The target was a GreA/GreB C-terminal domain-containing protein from Bacillales, named for a family of transcription elongation factors. Its site spanned several strands, their neighbouring loops and a short stretch of helix, with a mix of aromatic, aliphatic and acidic side chains.

Target sequence: MSHSLLHQDVKLQLVSQLVYFDEEKTRFLDHYFPDHGRERNKVEQVLFVYSSVLEKIVNDFNETTLHSSVIIGSRVKLRYLDDDYEESYTIVFPQQTDAGQNRISFLSPIGMQLLMTKKGETYGLIVPSGEIKVKIEEVAYDNCGQI

The binder was a 126-residue nanobody, starting from this sequence: EVQLLESGGGEVQPGGSLRLSCAASGFTFSSYQMSWYRQAPGKQREWVSTINIGGKTIYAESVKGRFTISRDNAKNTLYLQMSSLRAEDTAVYYCAARETDIDDPDYFFGPGRPYWGQGTLVTVKP

In silico complex, binder last:
């Protein structure tokens, strides 16, 4: 039984994200945040940290590191601690959204907050109605990280 | 407090029609994305349809062309017009509301968990 059977194409998807955010970040940010305001600066800082996380995963590439943190392309199951309701989201690039399959952009408010969260940990999600406590029950890279 | 109350369920023959309603209170209805879900006995709750704050709609493949979701913001009411009903449509139908964090009429993603109604039973006779 092989515990390291990972497709090379998954690693290439992550490398493609790294290259994209290194080479196309300004065009990407100008497209989605043309006003150059506070939200653009927040996203730029998040992408800086995210690139660091991706580098670590690529440099120590295995199933444990790949599925340990929510990245663009991950499916995440979360449980709302208030009422134990569970649901899954897949975090994708904006062009890959699909509301019917809960494929949400990493730029959406909930997508941004789920990015880089870790399996087994509890987080406070900020929503218009206040703060909601969630536990990250499952994280799995789901081949949905295409640009 | 958010309250959602479904109505309009009942028994119907195959090929028949029903209109479900969901009366909403305790929130600004027009700023919420609204959805219908259904749950057949022994099965997981499944998504049926969503209408966003701009009135745009999406449907599960299994109901596309047969069901029409709509909303009346003046009456704080969500509707599901069901036609060409089949035995596999038998389920408890739930109204769901998600507060949107973006004032964009093309936006479909809500933040955080839905608020649920109590459900209304639809039975399509075999």
């Amino acid at each position: 039984m092989s515990h390291s059977l990972l497709h090379q194409d998954v690693k290439l998807q992550l490398v493609s994200q790294l290259v994209y955010f290194d080479e196309e970040k300004t065009r990407f940010l100008d497209h989605y945040f043309p006003d150059h305001g506070r939200e653009r600066n927040k996203v730029e800082q998040v992408l800086f940290v995210y690139s660091s996380v991706l580098e670590k995963i690529v440099n120590d590439f295995n199933e444990t590191t790949l599925h340990s943190s929510v990245i663009i392309g991950s499916r995440v199951k979360l449980r709302y601690l208030d009422d134990d309701y569970e649901e899954s989201y897949t975090i994708v690039f904006p062009q890959q959204t699909d509301a019917g399959q809960n494929r949400i952009s990493f730029l959406s408010p909930i997508g941004m907050q789920l990015l880089m969260t870790k399996k087994g940990e509890t987080y406070g999600l900020i929503v218009p109605s206040g703060e909601i406590k969630v536990k990250i029950e499952e994280v799995a890279y789901d081949n949905c990280g295409q640009i | 407090e958010v309250q959602l109350l479904e109505s309009g369920g009942g028994e119907v023959q195959p090929g028949g029609s029903l209109r479900l309603s969901c009366a909403a209170s305790g929130f600004t209805f027009s700023s919420y994305q609204m959805s219908w879900y259904r749950q057949a006995p022994g099965k997981q709750r499944e998504w049926v349809s969503t209408i966003n704050i701009g009135g745009k709609t999406i449907y599960a493949e299994s109901v596309k062309g047969r069901f029409t979701i709509s909303r009346d913001n003046a009456k704080n009411t969500l509707y599901l017009q069901m036609s060409s009903l089949r035995a596999e449509d038998t389920a408890v139908y739930y109204c769901a509301a998600r507060e949107t964090d973006i004032d964009d009429p093309d936006y479909f993603f809500g933040p955080g968990r839905p608020y649920w109604g109590q459900g209304t039973l639809v039975t399509v006779k075999p």

All structures and effects described here are predictions from a structural model, plausible but not verified by experiment. Numbering runs sequentially along each chain and follows no antibody scheme.

At the start, most contacts came from the binder's CDR3. Its Arg98 and Arg113 formed salt bridges with target Glu87 and Asp83, respectively, its Glu99 hydrogen-bonded to the backbone of target Ser129, and its Phe109 lay against target Ala99 and Ile104.

In round 1, following p.Gly112Tyr and p.Pro114Phe, the target was predicted to be bound less well than by the parent sequence, the best design up to that point. Binder Gly112 had skimmed target Tyr80, Glu87, Tyr89 and Val127, while binder Pro114 rested on target Tyr85. The variant could not be placed reliably. Aromatic rings may have crowded the site or reshaped the loop, and the parent was kept.

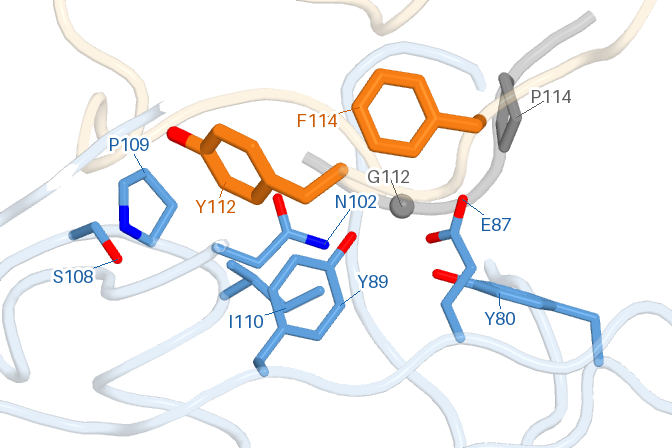
The p.Gly112Tyr and p.Pro114Phe mutations, with old side chains in gray, new ones in orange and target residues, including Tyr80, Glu87 and Tyr89, in blue. Dashes in these pictures mark polar contacts in a single prediction; the description keeps to bonds found in a majority of the models.

In round 2, the prediction was that p.Asp101Leu with p.Tyr115Glu weakened binding. Binder Asp101 had leaned on target Pro109, and binder Tyr115 only grazed target Ser129. With no dependable pose for the variant, the contacts did not explain the loss, and both mutations were dropped.

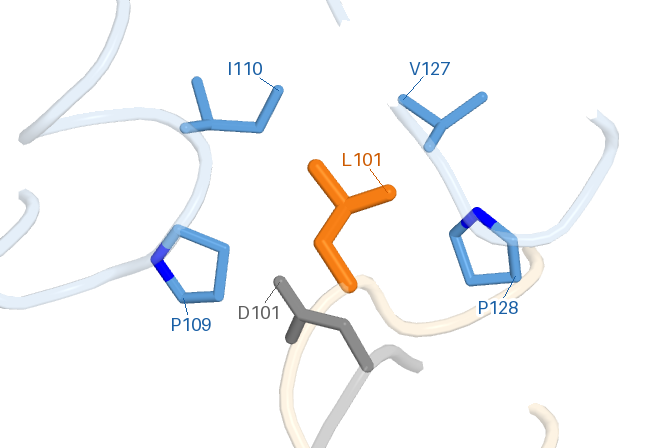
The p.Asp101Leu mutation with target Pro109, Ile110, Val127 and Pro128.

Under p.Gly112Asp and p.Tyr115Glu, in round 3, computed affinity moved downward. Both positions had made only marginal contact, and the variant's placement was uncertain. Extra negative charge may have suited this partly acidic site poorly. Neither mutation was kept.

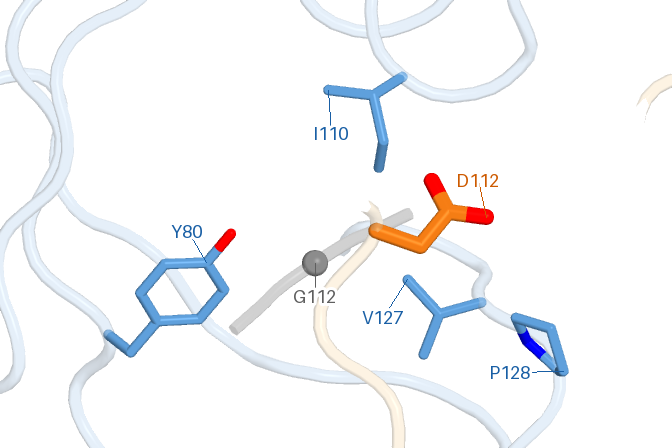
The p.Gly112Asp mutation with target Tyr80, Ile110, Val127 and Pro128.

Per the model, p.Arg98Leu in round 4 lowered affinity. Leucine could not replace the arginine's salt bridge to target Glu87, and no convincing complex emerged. This single mutation suggested that the charge pair helped anchor CDR3, and the arginine stayed.

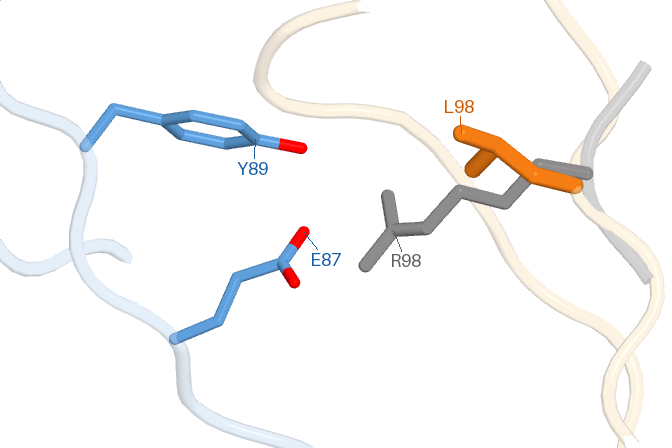
The p.Arg98Leu variant laid onto the parent's pose, with target Glu87 and Tyr89.

When it came to p.Tyr107Phe and p.Gly112Phe in round 5, predicted binding got worse. Binder Tyr107 had brushed target Ser108 and Pro109 and lost only a hydroxyl, whereas binder position 112 gained a whole ring. Crowding there seemed the likelier cause, though there was no trustworthy pose to check. The parent stood.

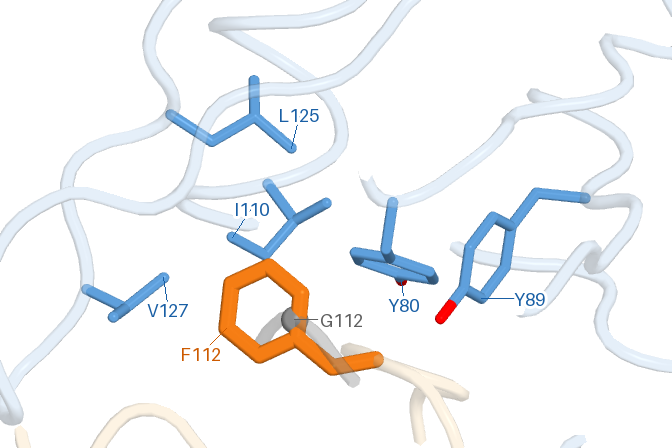
The p.Gly112Phe mutation with target Tyr80, Tyr89, Ile110, Leu125 and Val127.

When p.Gly112Asp was introduced alone in round 6, modelled binding declined. The glycine's light contacts gave way to an unresolved pose, and the mutation was discarded. Binder position 112 probably needed glycine's small size or backbone freedom, and a carboxylate near target Glu87 and Val127 could have added repulsion or a cost of burying charge.

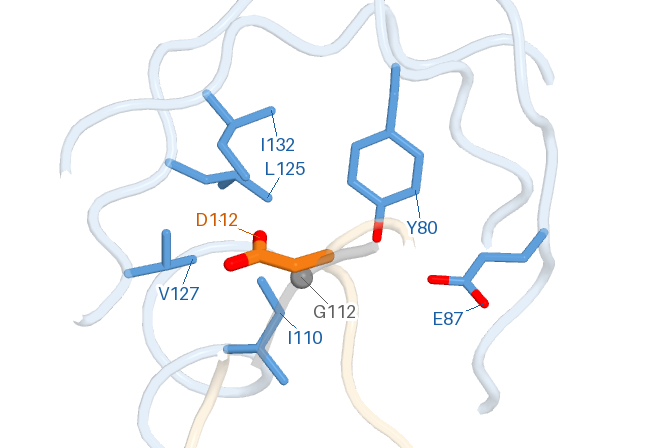
The p.Gly112Asp variant laid onto the parent's pose, with target Tyr80, Glu87, Ile110 and Val127.

Following p.Phe108Leu in round 7, the target was predicted to be bound better than by the parent sequence. Leucine sat against target Ala99, just as phenylalanine had. Elsewhere, binder Arg113 gained contact with target Tyr85, while binder Ile58, Asp101 and Trp116 lost theirs with target Ala99, Pro109 and Tyr85, respectively. These exchanges did not readily explain the gain. Binder Leu108 was carried forward.

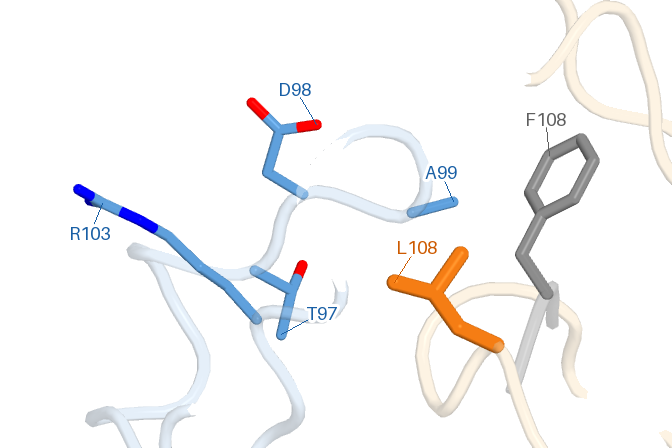
The p.Phe108Leu mutation with target Thr97, Asp98, Ala99 and Arg103.

In round 8, the expectation from the model was that p.Tyr107Ser with p.Pro111Leu greatly strengthened binding. Binder Pro111 had touched target Pro109 and Val127; leucine kept these and also reached target Ile110 and Pro128. Binder Ser107 gave up the tyrosine's contact with target Ser108 and found no lasting partner.

The pose shifted, bringing binder Glu99 against target Val127 and Ser129 and binder Ile58 back to target Ala99, while binder Trp47, Asp101 and Ile102 lost some packing. Fuller coverage of a hydrophobic patch by leucine was a plausible explanation, although the mutations were not tested separately. Both entered the parent sequence.

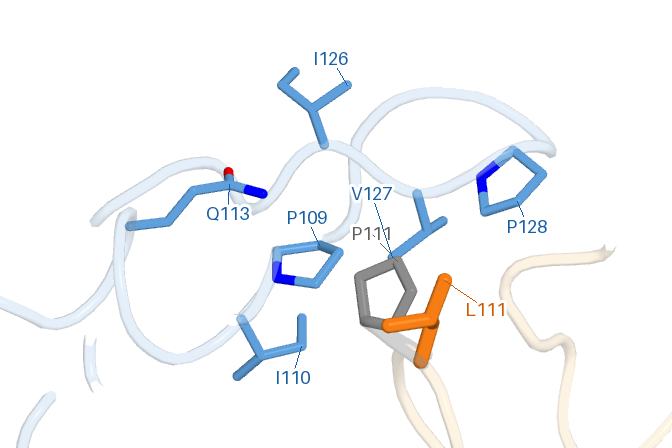
The p.Pro111Leu mutation with target Pro109, Ile110, Val127 and Pro128.

Under p.Glu99Asp and p.Arg113Lys, in round 9, predicted affinity fell steeply. Binder Lys113 kept the arginine's contacts with target Tyr80 and Asp82 and added a salt bridge to target Asp83. Binder Asp99 still reached target Pro128 and the Ser129 backbone, but lost packing against target Val127 and Ser129, along with the other hydrogen bond to that serine. The shorter acid may have been responsible, though lysine could have contributed. Neither was retained.

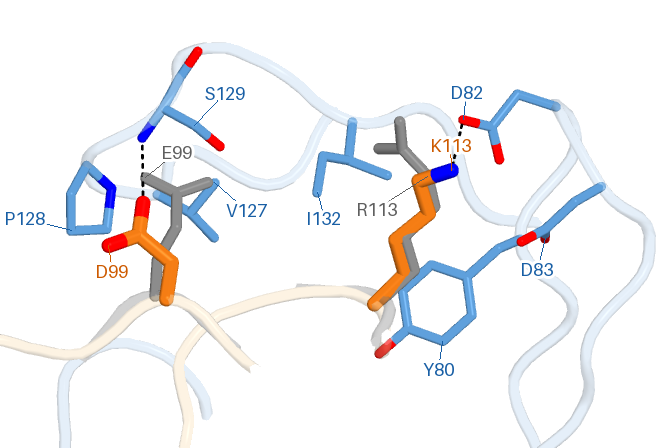
The p.Glu99Asp and p.Arg113Lys mutations with target Tyr80, Asp82, Asp83, Pro128 and Ser129.

According to the model, p.Arg98Phe with p.Leu111Ile in round 10 sharply lowered affinity. Binder Arg98 had been pairing with target Glu87 and hydrogen-bonding to target Tyr89, neither of which a phenylalanine side chain could do. Isoleucine also changed the shape presented to the hydrophobic patch around target Pro109 and Val127. No reliable pose was found, and the parent remained.

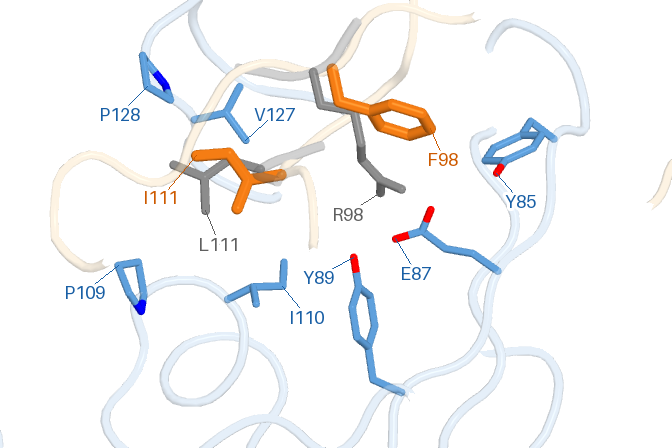
The p.Arg98Phe and p.Leu111Ile mutations with target Glu87, Tyr89, Pro109, Ile110 and Val127.

As for p.Phe109Ile and p.Gly112Ile in round 11, computed binding got much worse. Binder Ile109 held on to target Ala99 and Ile104 but lacked the ring's reach to target Asn102 and Arg103. Binder Ile112 met target Val127 and Ile132, but the glycine's backbone hydrogen bond to target Tyr80 disappeared, and binder Glu99 and Leu111 both lost touch with target Val127. The new bulk may have displaced its neighbours. Both mutations were set aside.

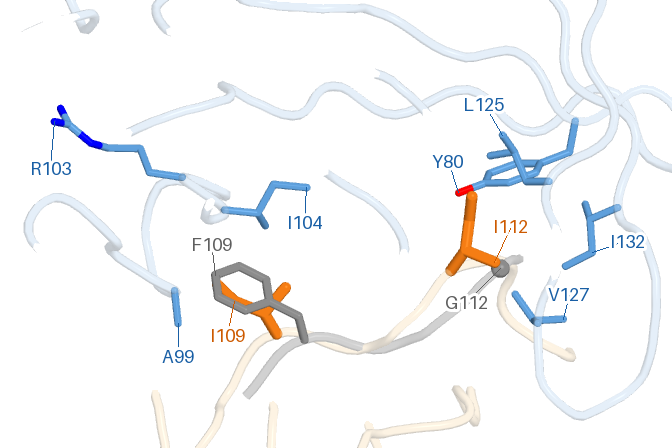
The p.Phe109Ile and p.Gly112Ile mutations with target Tyr80, Ala99, Ile104, Val127 and Ile132.

When p.Arg98Ser and p.Leu111Ile went into the parent sequence in round 12, predicted binding declined severely. Serine made no stable contact, abandoning target Glu87 and Tyr89. In a shifted pose, binder Ile111 kept target Ile110 and Val127 but traded target Pro109 and Pro128 for Tyr80. Binder Asp101 gained contacts with target Pro109 and Ile110, while binder Trp47, Ile58 and Glu99 lost packing. Losing the arginine probably mattered, as in round 4, but isoleucine's share was unknown. Neither mutation was kept.

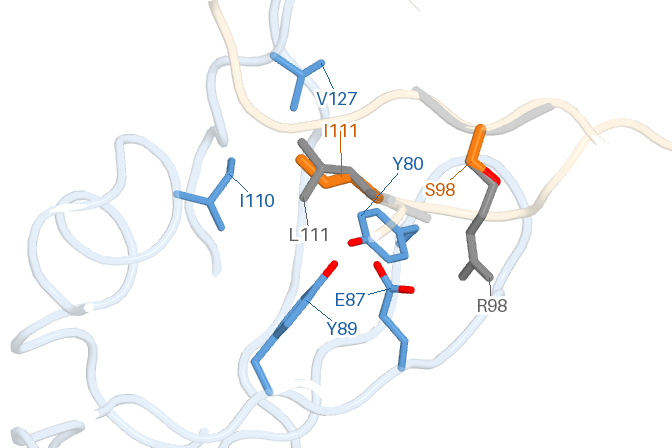
The p.Arg98Ser and p.Leu111Ile mutations, with the old binder laid onto the new pose beside target Tyr80, Glu87, Tyr89, Ile110 and Val127.

Following p.Ser107Tyr and p.Gly110Pro in round 13, the target was expected to be bound better than by the parent sequence. The restored tyrosine only skirted target Ser108 and Pro109, whereas binder Pro110 settled against target Tyr89, which glycine had scarcely reached. Binder Phe109 exchanged target Arg103 for Thr97, binder Glu99 lost target Val127, and binder Leu111 lost target Ile110. Proline may have stiffened the loop while offering the aromatic ring a nonpolar surface, but its effect was not isolated. Both mutations were carried forward.

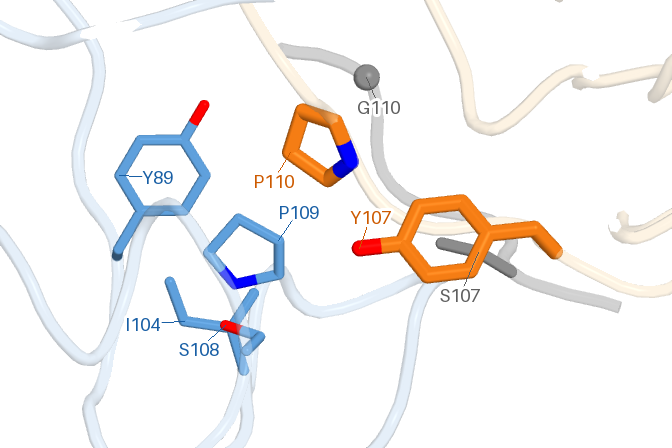
The p.Ser107Tyr and p.Gly110Pro mutations with target Tyr89, Ile104, Ser108 and Pro109.

In round 14, the prediction was that p.Arg98Tyr with p.Arg113Tyr greatly weakened binding. The arginines had supplied salt bridges to target Glu87, Asp82 and Asp83. Neutral tyrosines presumably could not complement this acidic edge, and the variant had no well-defined placement. The arginines stayed.

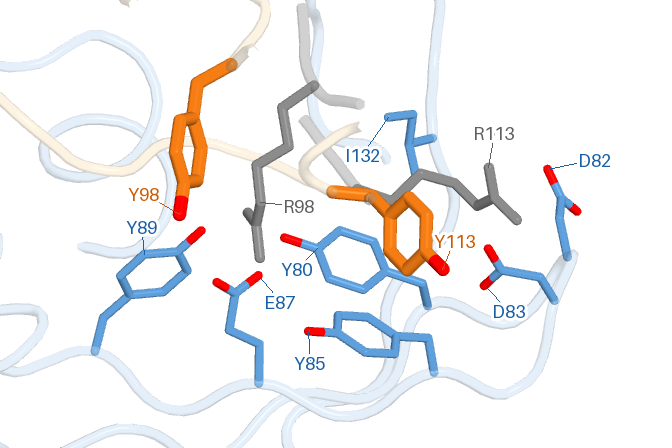
The p.Arg98Tyr and p.Arg113Tyr mutations with target Tyr80, Asp82, Asp83, Glu87 and Tyr89.

Under p.Leu111Tyr and p.Arg113Asn, in round 15, modelled affinity dropped a long way. Binder Leu111 had nestled against target Pro109 and Pro128, where tyrosine may have been too large. Asparagine lacked the length and charge with which binder Arg113 engaged target Tyr80, Asp82 and Asp83. The pose was too uncertain to weigh these explanations, and the parent was retained.

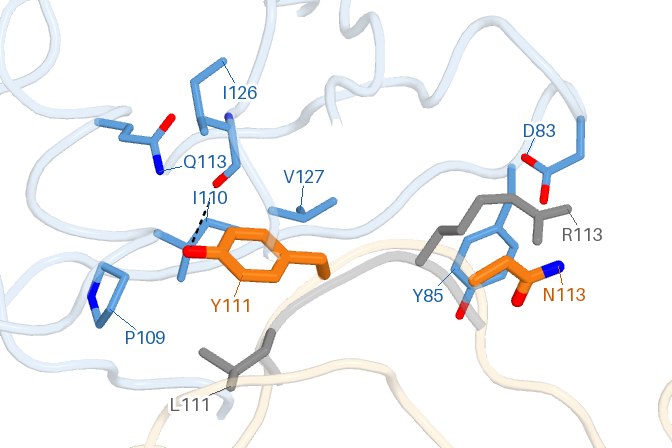
The p.Leu111Tyr and p.Arg113Asn mutations with target Asp83, Tyr85, Pro109, Ile110 and Val127.

Per the model, p.Glu99Asp alone in round 16 lowered affinity by a wide margin. Aspartate preserved the contact with target Pro128 and the hydrogen bonds to target Ser129, losing only the packing against that serine. That small difference hardly explained so large a fall; perhaps glutamate's extra methylene let the bonds form without strain. The mutation was rejected, and its effect suggested that round 9 said little about lysine.

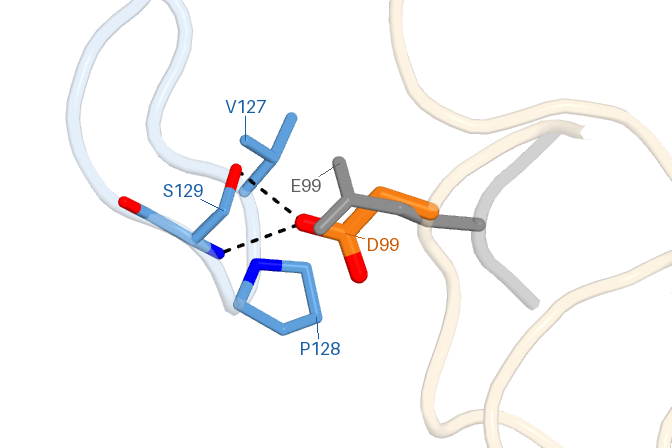
The p.Glu99Asp mutation with target Val127, Pro128 and Ser129.

The best design overall came from round 13. It differed from the start by p.Phe108Leu, p.Gly110Pro and p.Pro111Leu, had a confidently modelled interface, and was predicted to bind far better.

Final sequence: EVQLLESGGGEVQPGGSLRLSCAASGFTFSSYQMSWYRQAPGKQREWVSTINIGGKTIYAESVKGRFTISRDNAKNTLYLQMSSLRAEDTAVYYCAARETDIDDPDYLFPLGRPYWGQGTLVTVKP

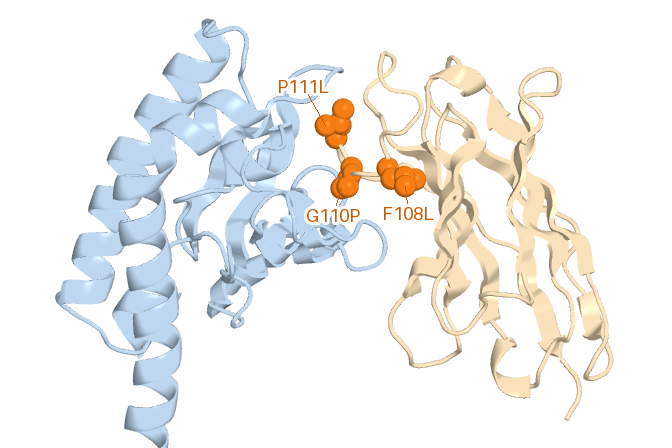
The whole final complex, with the target in pale blue, the binder in pale orange and the side chains that differ from the start as orange spheres.

The predictions favored a CDR3 with a hydrophobic stretch flanked by arginines. Binder Arg98 served target Glu87 and Tyr89, and binder Arg113, never varied alone, served target Tyr80, Asp82 and Asp83. Binder position 99 needed glutamate's length beside target Pro128 and Ser129. In the hydrophobic stretch, the preferred binder residues were Leu108, Phe109 against target Thr97, Ala99 and Ile104, a proline at 110 against target Tyr89, and a leucine at 111 against target Pro109 and Pro128, though only the leucine at 108 was tested by itself. Binder Trp47 and Ile58 added support at target Gly100 and Ala99, as did binder Pro114 and Trp116 at target Tyr85. On the binder, the predictions argued against removing the positive charge at 98, shortening the acid at 99, or replacing Gly112 with a bulky or acidic residue.